# Substitutions in a nanobody against biphenyl 2,3-dioxygenase

The target is biphenyl 2,3-dioxygenase from a Dehalococcoidia bacterium, possibly a single domain of it: MSEKTDGEIPFTPVGPADMLKPGESAIIEIEDDSIVLVNLRDGYFAIENRCSHDDGPLGQGRLVGYEIDCPRHGAKFDVRDGAAKSLPAFRPVASFPVRYNEDTDEIEVQYKKPEPPKVIEDPRGFNFNFS

The binder is a nanobody of 118 residues, and its starting sequence is: QVQLQESGGGLVQAGGSLRLSCAASAAISSFKAMGWYRQAPGKERAAAAAAGFGNVRYAADSVKGRFTISRDNAKNTVYLQMNSLKPEDTAVYYCAAGERFSFRNGYWGQGTQVTVSS

A model of the two together, with the target as the first chain:
Amino acid sequence: MSEKTDGEIPFTPVGPADMLKPGESAIIEIEDDSIVLVNLRDGYFAIENRCSHDDGPLGQGRLVGYEIDCPRHGAKFDVRDGAAKSLPAFRPVASFPVRYNEDTDEIEVQYKKPEPPKVIEDPRGFNFNFS
Amino acid sequence: QVQLQESGGGLVQAGGSLRLSCAASAAISSFKAMGWYRQAPGKERAAAAAAGFGNVRYAADSVKGRFTISRDNAKNTVYLQMNSLKPEDTAVYYCAAGERFSFRNGYWGQGTQVTVSS
């Protein structure tokens, strides 16, 4: 049992391969969190379901190309890496590796709970949040 | 020898809610995956929602945000909460249980009809 490294997060089955056609997405609940799994013609992608601006459920948003719209205020995120692509969001959401398991016919996600942004304390009392 | 029995189906108007139940003859904690499939008239059976390893659960694209799978191990029952129902949700709903999300070589119930009127 390895307890000194966190680089080997296991891939966890999240559903059967036929759960999504290209262009479709699913909302996955995993480890008390919620993520969006997306099937596009060039692969599967997974991001946090929670919009970084307004906590809206990204998995209920419209997917156009690689961008998904938060249904509350329309902030756009790239599903490949979680990058914020339009205001009002300016912080990314987490993204997760996805693979297909041919032996079990399942989609698997390497889920690691996103850490909150670190608070970096300046000796002058300023706080900086970076992610 | 595992039997799954669905209940809770019926007629409901669009916008309404139903909760389907799936009672199992064996402890539901003994299955690594349980799910709900549906078959609309003239369509193939398709996944609606499922739950499996590590408290993982999903809802398919057509029902995400509206349907939620859950389990009650004490009652040996799996539920499908269906909200904001649409006429397109009209189908026979089947409960499944097995070792994998694909439910290959799994157990299946006989189905319960859900009809959503406009």

Both chains are numbered sequentially from their first residue. Structures and binding outcomes alike are computed from models of the two proteins together; none has been measured.

The site on the target is built largely from strands. One runs through P13, V14, G15 and P16, another from E24 to I30, and a third includes E106. M19 sits in a short helix beside them, and T104 lies in a loop. The surface is mixed: greasy side chains such as V14, M19, I28 and I30 lie close to acidic ones such as E24, E29 and E106.

The nanobody meets this surface mainly with CDR2 and CDR3. In CDR2, V56 rests on V14 and I30, R57 pairs with E29 through both backbone and charge, Y58 covers G15, P16, M19 and I28, and A59 pairs with the backbone of I27. In CDR3, R100 forms a salt bridge with E106, while F101 lies across P13, V14, G15, P16 and E106. Nearby, framework residue K64 reaches S25 and G59.

## F101Y

What happens if the phenylalanine at 101, in CDR3, becomes tyrosine? The substitution is predicted to be strongly deleterious, so the starting design remains the current lead. F101 sits against P13, V14, G15, P16 and E106, and its backbone hydrogen-bonds to E106. With Y101 the model no longer places this residue reliably. The ring is kept, so the likely problem is the added polar hydroxyl in a mostly nonpolar pocket.

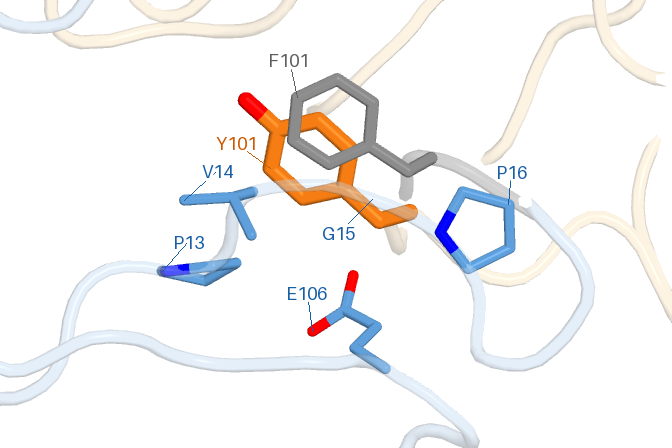
F101Y in close-up, with the old side chain in gray, the new one in orange and target residues P13, V14, G15, P16 and E106 in blue. Throughout, dashed lines are the polar contacts of just the one model drawn; only those that persist from model to model count as bonds in the text.

## R100T

Does CDR3 need the long, charged arginine at 100, or can a short threonine stand in? R100T is predicted to be beneficial and is carried forward, making this mutant the current lead. R100 touches T104 and E106 and forms a salt bridge with E106. T100 keeps both neighbors but gives up the salt bridge, and K64 loses its packing against S25. The listed contacts shrink, so they do not explain the gain; they suggest only that the charge pair is dispensable here.

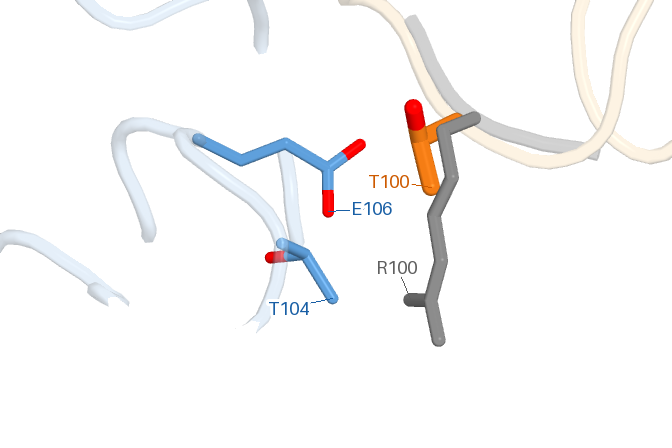
R100T in close-up, with target residues T104 and E106.

## A50V

Can alanine 50, in CDR2, take the slightly larger side chain of valine? A50V is predicted to be strongly deleterious, and the current lead stands. A50 has no steady contact with the target, yet V50 leaves the model without a trustworthy pose. No lost contact explains this. The added bulk may disturb the binder's own packing, though that is only an inference.

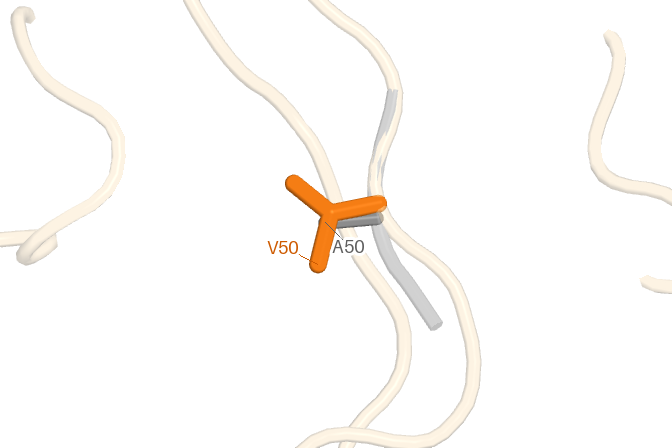
A50V in close-up, with no target residue near enough to be drawn.

## F101D

What if position 101 carries a negative charge instead of an aromatic ring? F101D is predicted to be strongly deleterious and is not kept. The phenylalanine's contacts with P13, V14, G15, P16 and E106 give way to an uncertain placement for D101. Aspartate is small and charged, so it probably cannot replace the greasy contact, and it would also bring a like charge toward E106.

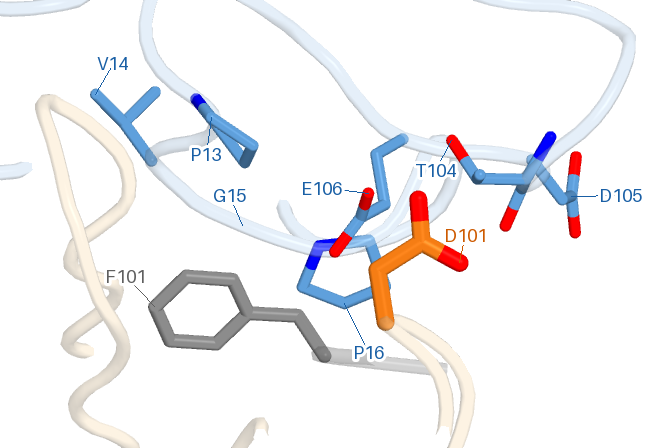
F101D laid onto the earlier design's pose, with target residues P13, V14, G15, P16, T104, D105 and E106.

## Y58W with T100R

Can a larger aromatic ring at 58 in CDR2 be combined with a return to arginine at 100? Together, Y58W and T100R are predicted to be neutral, and the current lead is unchanged. Y58 packs on G15, P16, M19 and I28. W58 keeps all of these but P16, and its side chain adds a hydrogen bond to the backbone of V14. R100 touches T104 and E106, just as T100 does. Tryptophan's aromatic bulk seems compatible with this patch, but the pair cannot show what either substitution does alone.

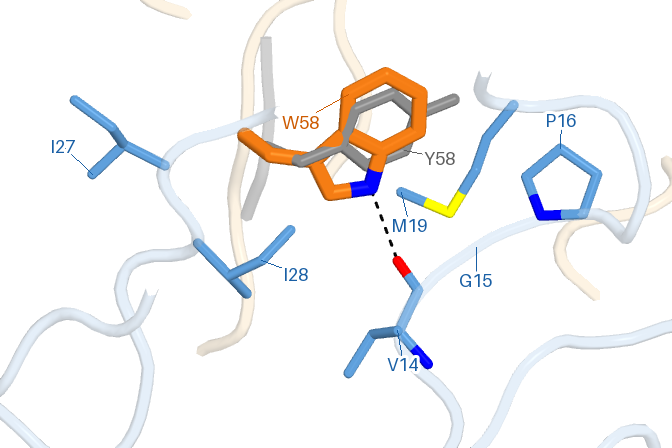
Y58W in close-up, with target residues V14, G15, P16, M19, I27 and I28.

## F101K

With E106 close by, would a positive charge at 101 serve better than phenylalanine? F101K is predicted to be strongly deleterious, and the current lead stays. K101 has no dependable pose, so the broad contact F101 makes with P13, V14, G15, P16 and E106 can no longer be relied on. Attraction to E106 apparently does not make up for placing a charged chain among nonpolar neighbors.

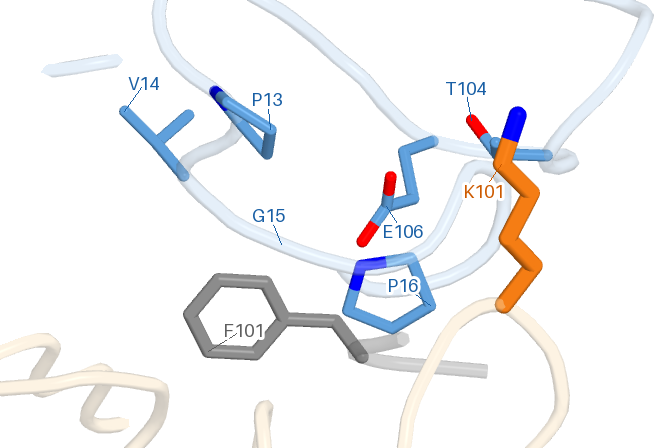
F101K laid onto the earlier design's pose, with target residues P13, V14, G15, P16, T104 and E106.

## V56G

How much does the small valine at 56, in CDR2, matter if glycine takes its place? V56G is predicted to be strongly deleterious and is set aside. V56 packs on V14 and I30 of the target, while G56 is not confidently placed. Glycine has no side chain to offer these two greasy residues, which probably accounts for much of the loss.

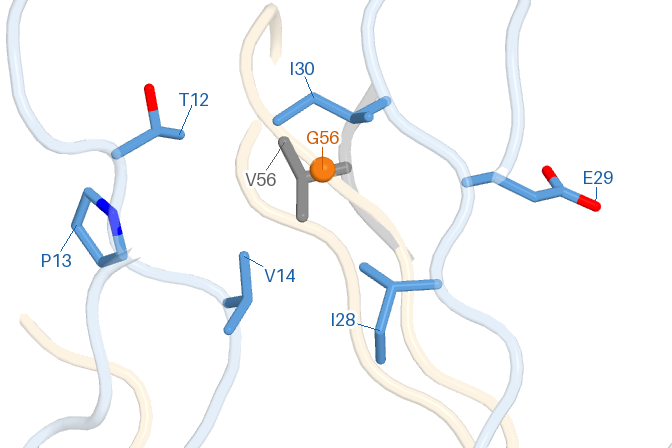
V56G in close-up, with target residues T12, P13, V14, I28, E29 and I30.

## F101L

If 101 stays greasy but loses its ring, is leucine enough? F101L is predicted to be deleterious, though less severely than the tyrosine, aspartate and lysine versions, and it is not carried forward. L101 still packs on P13, V14 and G15, and its backbone still bonds to E106. Missing are the packing on P16 and on E106. A new backbone pairing between the binder's G54 and the target's E31 does not rescue the mutant. Leucine probably covers less of the pocket than the flat aromatic ring.

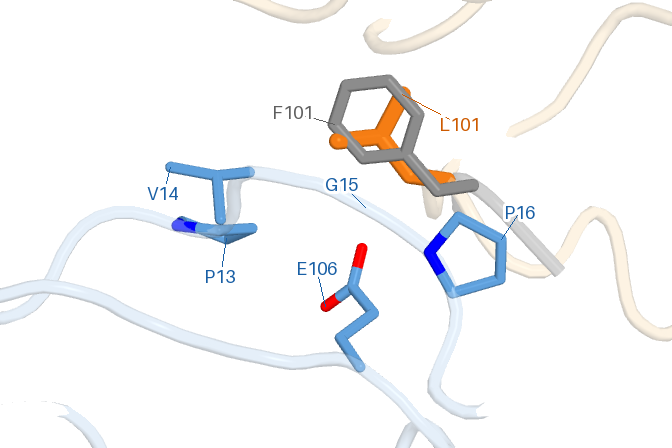
F101L in close-up, with target residues P13, V14, G15, P16 and E106.

## R57Y

What does tyrosine do in place of the arginine at 57, in CDR2? R57Y is predicted to be strongly deleterious, and the current lead holds. R57 pairs with E29 by backbone hydrogen bonding, packing and a salt bridge. Y57 has none of these and packs instead on G15, P16, M19 and I28, the patch Y58 already uses; Y58 in turn loses I28. Uncharged tyrosine cannot replace the charge pairing with E29, and its new contacts seem largely redundant.

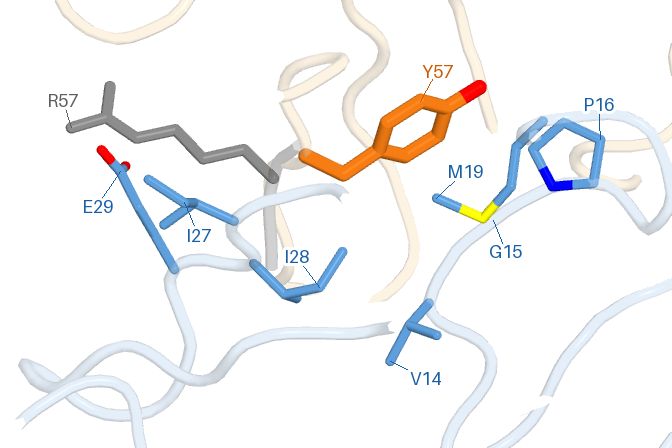
R57Y in close-up, with target residues V14, G15, P16, M19, I27, I28 and E29.

## N55R with Y58K

Can CDR2 carry two new positive charges, at 55 and 58? The combination of N55R and Y58K is predicted to be strongly deleterious and is dropped. N55 only grazes E29, whereas Y58 packs on G15, P16, M19 and I28. Neither R55 nor K58 settles into a reliable position. A charged lysine is a poor match for the greasy surface around M19 and I28, but the two substitutions are not tested apart.

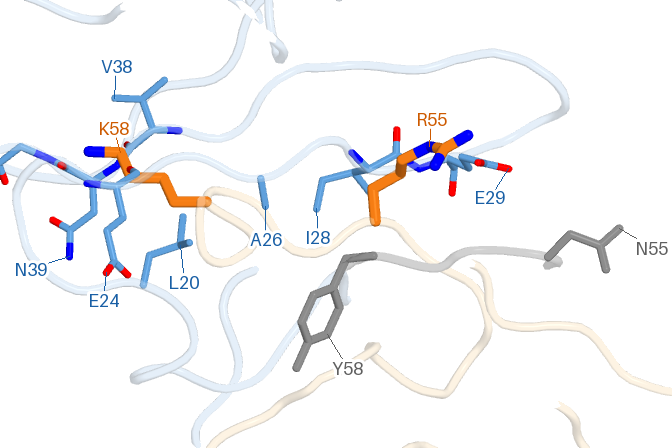
Y58K and N55R laid onto the earlier design's pose, with target residues L20, E24, A26, I28, E29, V38, N39 and L40.

## T100I

Would a greasier side chain improve position 100? T100I is predicted to be strongly deleterious, so T100 remains in the current lead. The threonine packs on T104 and E106; the isoleucine gets no secure pose. Both neighbors are polar, one of them charged, which suggests that a purely nonpolar chain is poorly matched to this spot.

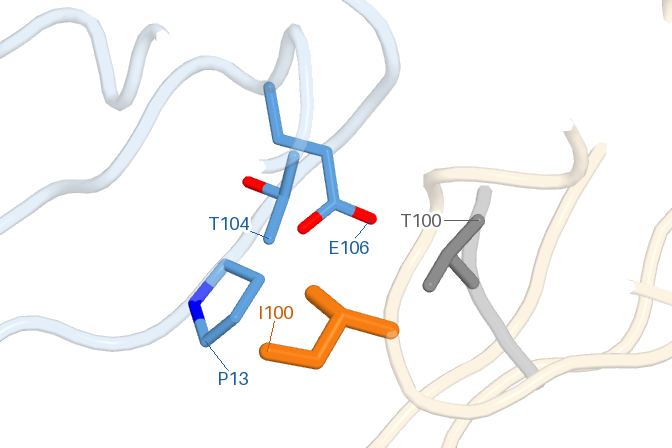
T100I in close-up, with target residues P13, T104 and E106.

## R57K with S102E

What if arginine 57 becomes lysine, keeping its charge, while serine 102 in CDR3 becomes glutamate? This double mutant is predicted to be strongly deleterious, and neither substitution is kept. R57 has its backbone, packing and charge contacts with E29, and S102 lightly meets P16, T104 and D105. Neither K57 nor E102 is placed with confidence. Glutamate brings a negative charge near D105, a plausible source of repulsion, but the blame cannot be assigned from the pair alone.

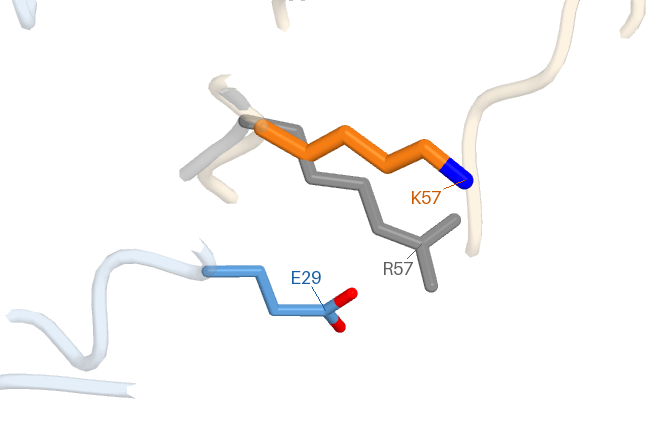
R57K in close-up, with target residue E29.

## R57Y with Y58N

Does tyrosine at 57 fare better if asparagine replaces the neighboring tyrosine at 58? R57Y with Y58N is predicted to be strongly deleterious, leaving the current lead in place. R57's links to E29 and Y58's packing on G15, P16, M19 and I28 both give way to uncertain positions. The pair removes a charge facing E29 and puts a small polar group at a greasy patch, and both changes may contribute.

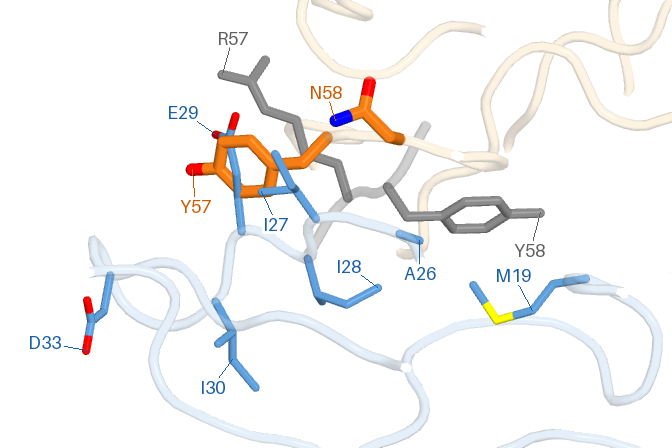
Y58N and R57Y laid onto the earlier design's pose, with target residues M19, A26, I27, I28, E29, I30 and D33.

## Y58F with T100P

Can Y58 shed its hydroxyl while T100 becomes proline? Together, Y58F and T100P are predicted to be strongly deleterious, and neither is retained. The contacts of Y58 with G15, P16, M19 and I28, and of T100 with T104 and E106, are no longer confidently modeled. Phenylalanine is a mild change, whereas proline restricts the backbone, so the latter is a reasonable suspect but an unproven one.

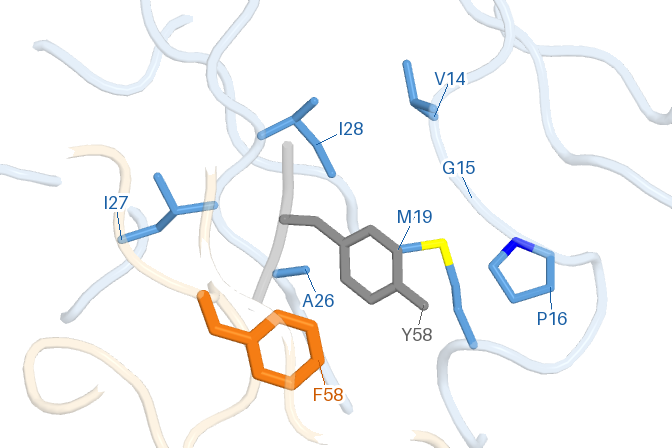
Y58F laid onto the earlier design's pose, with target residues V14, G15, P16, M19, A26, I27 and I28.

## R57K with Y58M

What if lysine at 57 is joined by a flexible, greasy methionine at 58? R57K with Y58M is predicted to be beneficial, and both substitutions enter the current lead. K57 keeps the backbone pairing with E29, though the packing and salt bridge of R57 are no longer seen. M58 gives up P16 but holds G15, M19 and I28 and adds V14, A26 and L37. Around it, A47 and A60 now pack on M19 and D61 packs on S25, while K64 loses a hydrogen bond to the backbone of S25. Methionine's nonpolar chain suits these neighbors, a likely help, though the pair is untested as singles.

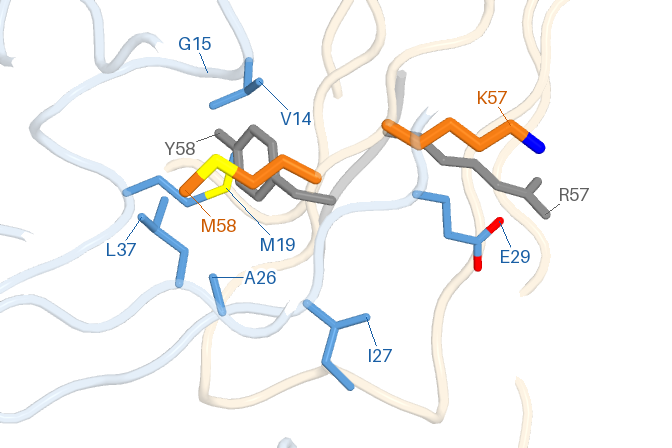
Y58M and R57K in close-up, with target residues V14, G15, M19, A26, I27, E29 and L37.

## A59S

Does a small hydroxyl help at 59, the end of CDR2? A59S is predicted to be beneficial and is carried forward as the current lead. The backbone pairing with I27 is the same for A59 and S59, and the new side chain gains no listed contact of its own. The visible difference is next door, where D61 gains backbone pairing with S25. That may contribute, but the contacts offer only a partial explanation.

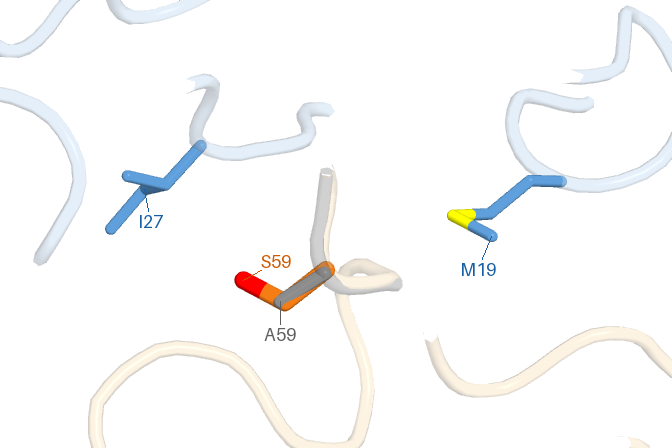
A59S in close-up, with target residues M19 and I27.

## N55G

Is the asparagine at 55, in CDR2, worth keeping over glycine? N55G is predicted to be neutral, so the current lead keeps N55. The asparagine only brushes E29 and I30, and G55 still grazes E29. Elsewhere, K64 loses a backbone hydrogen bond to Q60 and R104 loses its packing on D105. With so little contact at 55 to begin with, a small effect is unsurprising.

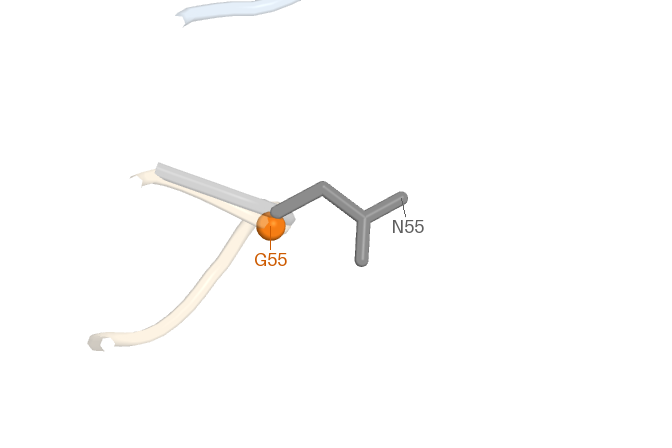
N55G in close-up, with no target residue near enough to be drawn.

## The final design

The overall best is the mutant carrying R57K, Y58M, A59S and R100T, predicted to be far better than the starting design: QVQLQESGGGLVQAGGSLRLSCAASAAISSFKAMGWYRQAPGKERAAAAAAGFGNVKMSADSVKGRFTISRDNAKNTVYLQMNSLKPEDTAVYYCAAGETFSFRNGYWGQGTQVTVSS

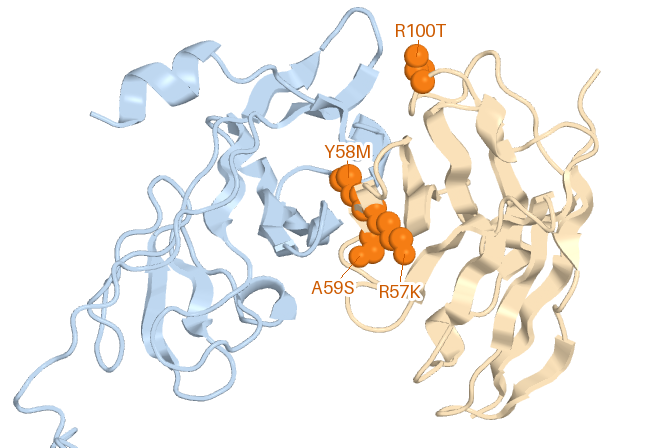
The whole final complex, with the target in pale blue, the binder in pale orange and the side chains that differ from the start as orange spheres.

## What this target wants from a binder

The predictions favor a greasy core with polar and charged contacts around it. F101 is its clearest anchor: tyrosine, leucine, aspartate and lysine all fare worse, so the advice is to keep phenylalanine against P13, V14, G15 and P16. V56 should keep a nonpolar side chain for V14 and I30, since glycine fails.

Position 58 faces M19 and I28 and favors a large, mostly nonpolar side chain. Methionine appears in a beneficial pair and tryptophan in a neutral one, while lysine and asparagine appear only in failing pairs. Phenylalanine remains unresolved, because it was tried only alongside a proline.

At 57, a basic residue that keeps the backbone pairing with E29 is favored, and tyrosine is best avoided. Lysine succeeds beside M58 but fails beside E102, so its own effect is uncertain. At 100, threonine is favored over isoleucine, and arginine is not clearly excluded. Serine is favored at 59, where the backbone pairing with I27 persists.

Finally, the predictions advise against enlarging A50, even though it does not touch the target, and suggest caution about adding negative charge near D105 and E106.